# Designing a minibinder against a heme-binding protein

The target is a heme-binding protein from Hyphomicrobiales.

Target sequence: MLATKTALTLEAARTIAAACDKEARSRGLKLVIAIVDDGGHLVLLHRDDNAQVGSVEIATLKARTAVLFRRDTLDFQKVVEGEGRFALLCIPNGVPLDGGVLLRSGSEIIGAIGVSGASDEEDGDIGRIGAAALATACAID

Starting binder sequence: HRLRTLADLKAVVLEHLPRLVEELREEYRARRRAEGLEDDEEEDREAVREQLVQAFRTNVAAYAAQEPEPVDDEAFWRRMAAAVDREVAGR

Predicted starting complex, target first:
Amino acid sequence: MLATKTALTLEAARTIAAACDKEARSRGLKLVIAIVDDGGHLVLLHRDDNAQVGSVEIATLKARTAVLFRRDTLDFQKVVEGEGRFALLCIPNGVPLDGGVLLRSGSEIIGAIGVSGASDEEDGDIGRIGAAALATACAID
Amino acid sequence: HRLRTLADLKAVVLEHLPRLVEELREEYRARRRAEGLEDDEEEDREAVREQLVQAFRTNVAAYAAQEPEPVDDEAFWRRMAAAVDREVAGR
């Protein structure tokens, strides 16, 4: 039997990225924002003209890490720091660094945001603002 | 344990490397035995080395992206790769 699922659209990704960019500009941050669907496939990449090019790969990786482990990368980071579980640093193609934030519809994971270019806390804050913008946009529709 | 900066990452990795190597070696050994295969310490050592080198390369890049100025990680990377080789070769 087949199931239905909620899919992240490009329109939603644009709304998220605009909110992230607006907040990044207000803070003077030069960031890369990557948005992936629930399979970890890139839907939108937003690179500030002055962001480090290396942040493209890292933002994408943070987003993919979040969907792969079905948790914000901050939660992953806290486990490594708080429990000393450093073997988690050895996971291929994953990073336990704040800046990867799940996108949800209710309890359903529909994708993730990845943010890179500033401190881990700043990256994470921007990502969480983007996730909140999605929730607001869906409530209006 | 602080793990916020590139310097934190470097310190944590170097301090805990022997434990990380042994944990991974045991995982590969256990996996091989669970599949009914004979022990192969050399193949397991090679797999551990590859996994650690790839994972650390990725994490160093991720933490370096947080730095406000460019970071030259070549010296650290050489130290790390050499340390992994030594630990993997040990017993």

All structures and binding outcomes here come from computation rather than experiment.

## Around target D120, A87 and E81

Put simply, Q66R is predicted to make the binder stick about as tightly as the reference, the best design so far, which for now is the starting sequence. In binder helix 2, Q66 lies against target L97, S119 and D120 and hydrogen-bonds to the D120 backbone. Arginine keeps L97 and forms a salt bridge with D120, but binder R4 loses its own bridge to that residue. One charge pair may simply replace another.

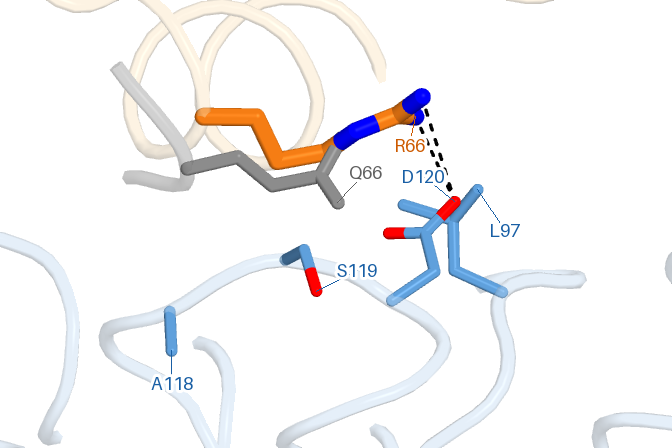
Q66R beside target L97, A118, S119 and D120, with the old side chain gray, the new one orange and target residues blue. Dashes in these pictures mark polar contacts in a single prediction; the description keeps to bonds found in a majority of the models.

It would seem that E23L leaves predicted affinity about where it was. Glutamate and leucine alike only graze target A87 from binder helix 1, so the greasier side chain probably finds little to bury.

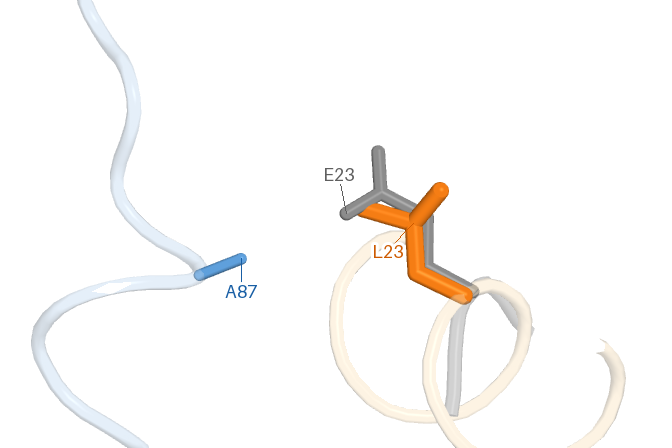
E23L near target A87.

L3P is expected to lower affinity. From the binder's amino-terminal loop, L3 rests against target V80, E81 and L89. Proline is shorter and restricts the backbone, which could disturb that fit. This mutant cannot be placed reliably on the target, however, so the explanation is tentative.

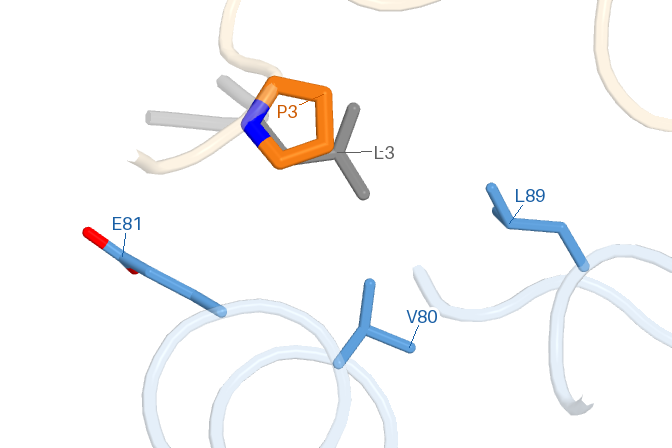
L3P with target V80, E81 and L89.

## Target L89 and the surrounding helices

On evaluation, the A55Q mutant is predicted to bind more weakly than the reference. A55, in binder helix 2, sits against target C90. Glutamine adds hydrogen bonds to the backbone of target L89, I91 and G94, yet binder L3 loses L89 and binder L20 loses C90. The larger side chain probably pries its neighbors away at a cost the new bonds do not repay.

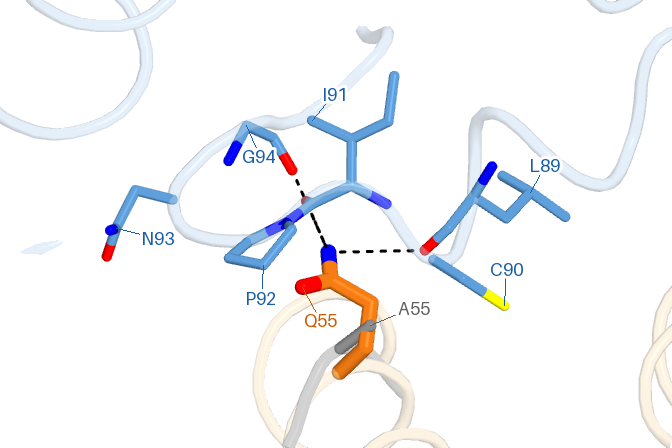
A55Q beside target residues L89 through G94.

In short, R19Q leaves the binder's modelled grip much as before. R19 of helix 1 just brushes target G84, and glutamine makes no lasting contact. Binder L3 slips off target L89, but the positive charge itself appears dispensable.

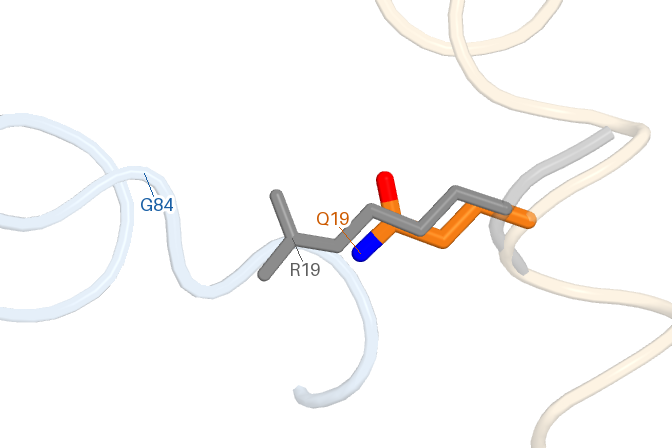
R19Q near target G84.

It would seem that F76Y leaves predicted affinity higher, and this mutant becomes the reference. Neither phenylalanine nor tyrosine at this site in binder helix 3 touches the target steadily. Elsewhere, binder L3 loses target V80 and binder R4 loses its salt bridge to target D120. The contacts do not explain the gain, though the added hydroxyl might affect the binder's own fold.

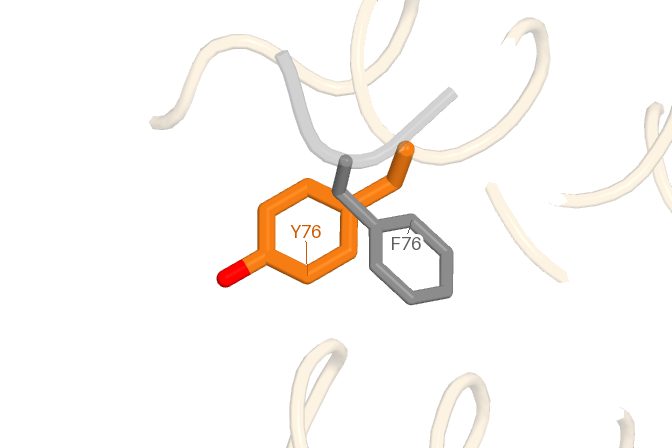
F76Y, with no target residue close enough to be drawn.

L9Q is expected to lower affinity. L9, in binder helix 1, leans on target L89, whereas glutamine finds no stable partner. Binder R2 gains a salt bridge and L3 a backbone hydrogen bond, both with target E81, while binder T58 loses target L61. The new polar links apparently cannot replace the hydrophobic pairing of the leucines.

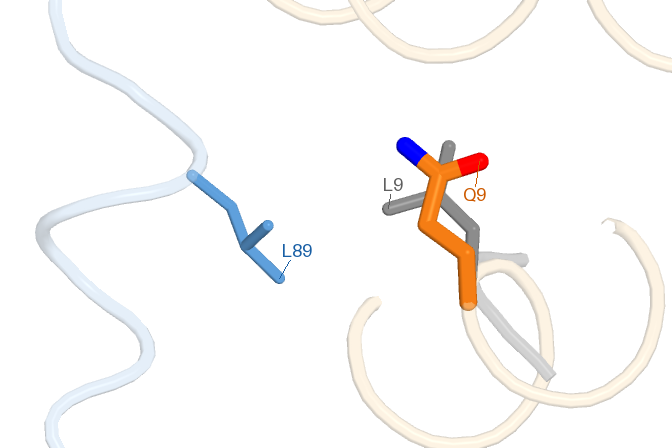
L9Q beside target L89.

The N59Q mutant is predicted to bind far more strongly than the reference and takes its place, with F76Y retained. N59, in binder helix 2, hydrogen-bonds to the backbone of target L89. Glutamine, longer by a methylene group, instead lies against L89 and bonds to the backbone of target G94. Binder Q54 also meets target P92, although binder T58 leaves target L61. The extra length plausibly lets the side chain combine packing with a well-placed hydrogen bond.

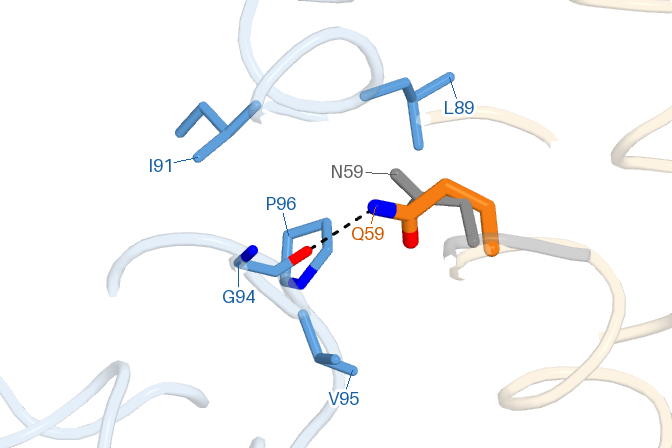
N59Q among target L89, I91, G94, V95 and P96.

Put simply, F56Q makes the binder stick far less tightly in the model. The F56 ring in helix 2 covers target C90. Glutamine exchanges that contact for a hydrogen bond to the target L89 backbone. Binder R4 and R19 gain polar links to target D120 and G84, respectively, but binder Q54 loses target P92. Removing a large nonpolar surface from C90 is the likely cost, and the ring may also support the binder's core.

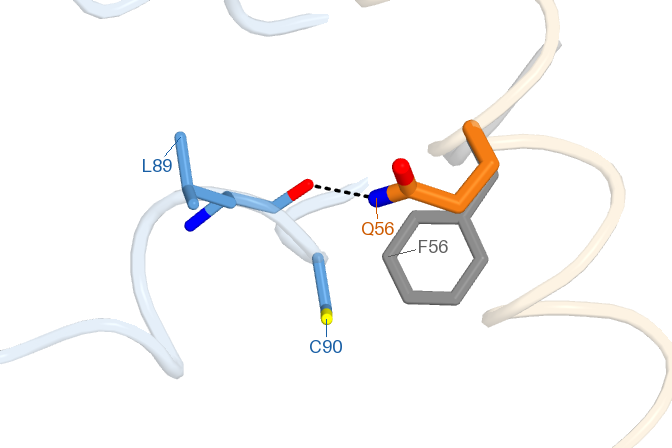
F56Q beside target L89 and C90.

## Along binder helix 2

It appears that A62Y leaves predicted affinity much lower. Binder A62 fits against target I58 and V95. Tyrosine keeps I58, reaches target K62, L97 and D120, and hydrogen-bonds to the lysine. It loses V95, however, and binder Q54 parts from target P92. As at position 55, a bulky replacement for alanine probably stops the helix from seating properly, despite touching more of the target.

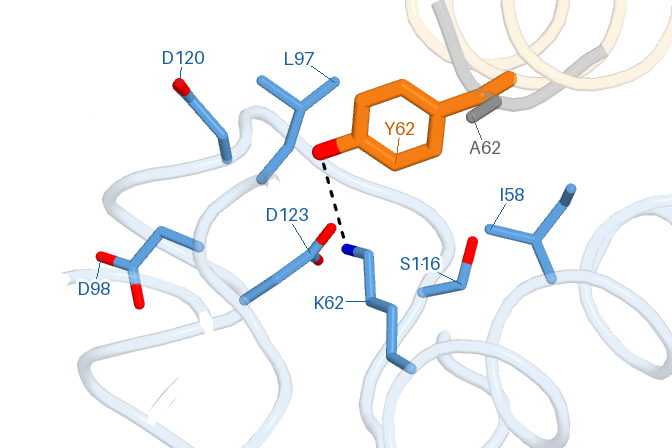
Binder change A62Y among target residues including I58, K62, L97 and D120.

Q51M is expected to lower affinity sharply. Binder Q51 hydrogen-bonds to the backbone of target C90 and rests against target P92. Methionine is similar in size but lacks the amide, and it merely skims C90. Binder L20 also loses target F86. The amide seems to anchor this part of the helix.

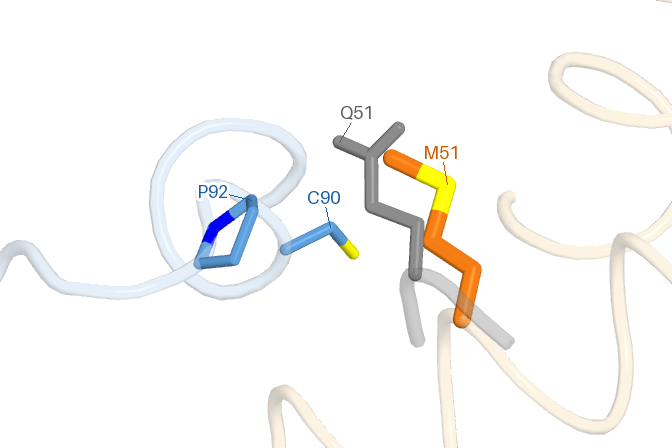
Q51M beside target C90 and P92.

On evaluation, the Q66N mutant is predicted to bind about as strongly as the reference. The shorter asparagine touches target S119 and D120 but gives up target L97 and the hydrogen bond to the D120 backbone. Binder R4 regains its salt bridge with D120 and meets target E81, which may offset those losses.

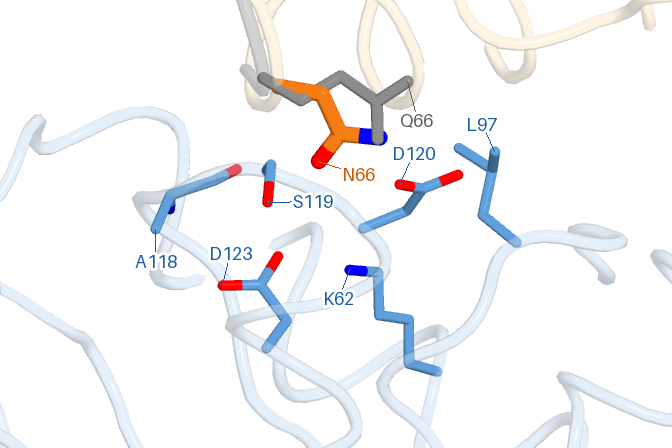
Q66N among target residues including L97, S119 and D120.

In short, Q66M is predicted to make the binder stick more tightly, and it joins F76Y/N59Q in the reference. Methionine forgoes glutamine's hydrogen bond and lies along target L97, S119 and D120. Binder A61 gains target I58, while binder Q54 and A62 lose target P92 and V95, respectively. Since arginine, asparagine and glutamine fare alike here, the advantage may come from covering L97 without having to strip water from a polar group.

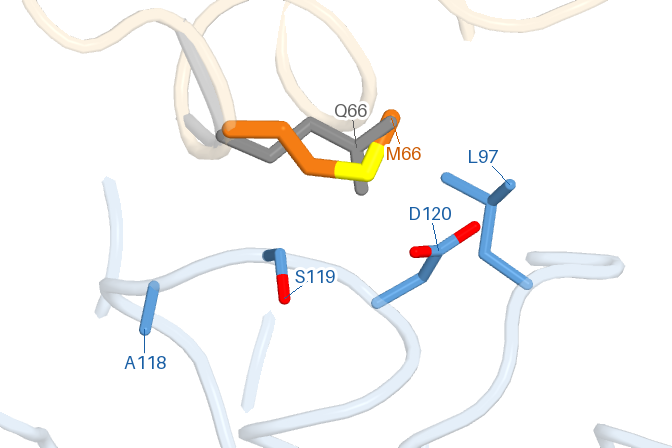
Q66M beside target L97, A118, S119 and D120.

## Target E81 and the stretch from L89 to P96

It would seem that H1F leaves predicted affinity essentially unchanged. At the binder's amino terminus, H1 touches target F86, and its backbone hydrogen-bonds to that of target E81. Phenylalanine lies against both residues but loses the bond, apparently an even trade.

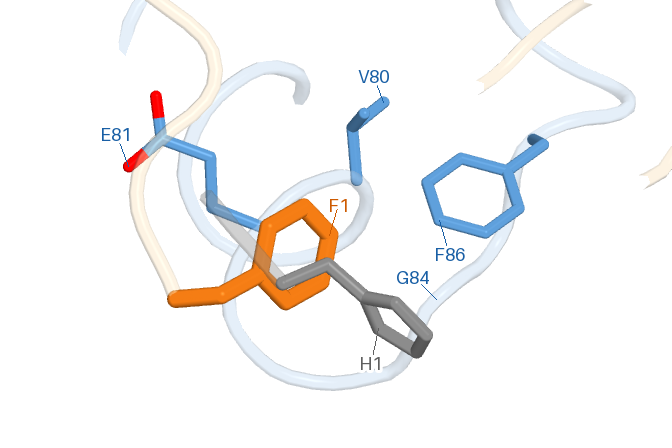
H1F beside target V80, E81, G84 and F86.

Q54E is expected to leave affinity intact. In the current reference, Q54 of binder helix 2 makes only glancing contact with target N93. Glutamate settles against target P92 but forms no salt bridge, so its charge probably has little to contribute.

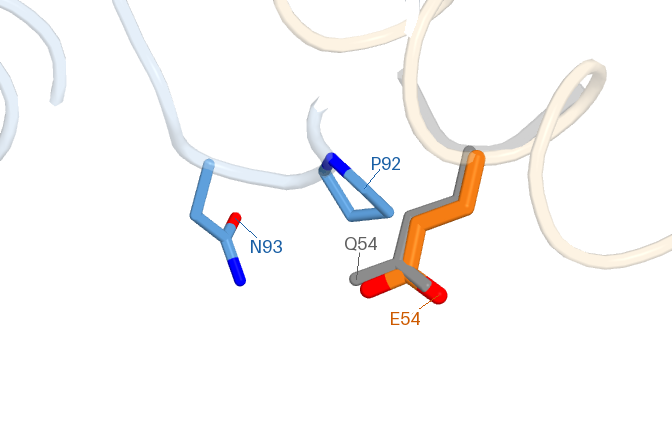
Q54E near target P92 and N93.

The Q59L mutant is predicted to bind more weakly than the reference. Leucine keeps target L89 and adds target P96, but cannot hydrogen-bond to the G94 backbone. Binder L24 gains target C90, while binder L9 loses L89 and binder F56 loses C90. Asparagine offers an amide with less reach and leucine offers packing with no amide, which suggests that glutamine suits this site by supplying both.

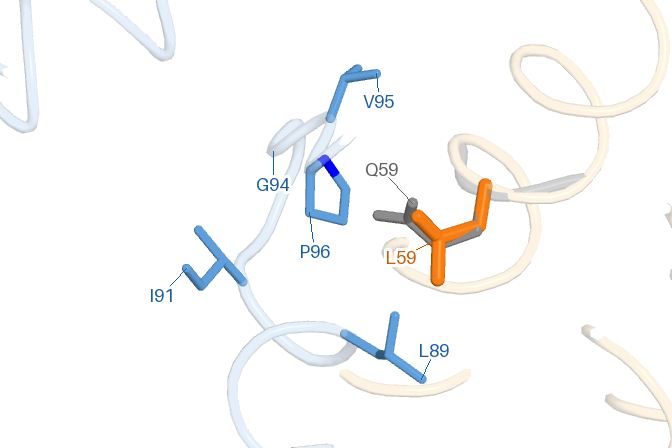
Q59L among target L89, I91, G94, V95 and P96.

## What the target wants

The best design overall is N59Q/Q66M/F76Y. Its interface is modelled with confidence, and it is predicted to bind far more strongly than the starting binder.

Final binder sequence: HRLRTLADLKAVVLEHLPRLVEELREEYRARRRAEGLEDDEEEDREAVREQLVQAFRTQVAAYAAMEPEPVDDEAYWRRMAAAVDREVAGR

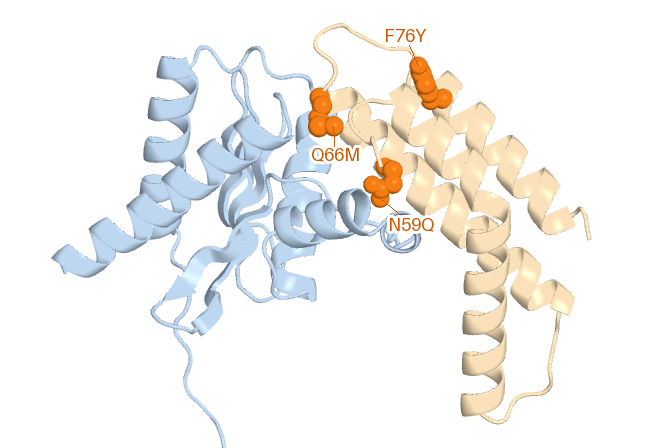
The final complex, with the target pale blue, the binder pale orange and the side chains that differ from the start shown as orange spheres.

The predictions favor nonpolar cover for target F86, L89 and C90. Binder L9 and F56 supply this alongside V12, L20 and L52, and leucine is preferred to proline at binder position 3. Polar groups serve best where they reach the target backbone without crowding, as binder Q51 does at C90 and Q59 at G94. Methionine is favored at binder position 66, beside target L97, and tyrosine at position 76, for reasons the contacts leave open. Binder positions 1, 19, 23 and 54 tolerate the changes tried.

The predictions argue against enlarging binder A55 or A62, swapping L9 or F56 for a polar residue, or removing the amide at position 51 or 59. Against this target, extra hydrogen bonds and salt bridges are not expected to make up for the loss of a close nonpolar fit.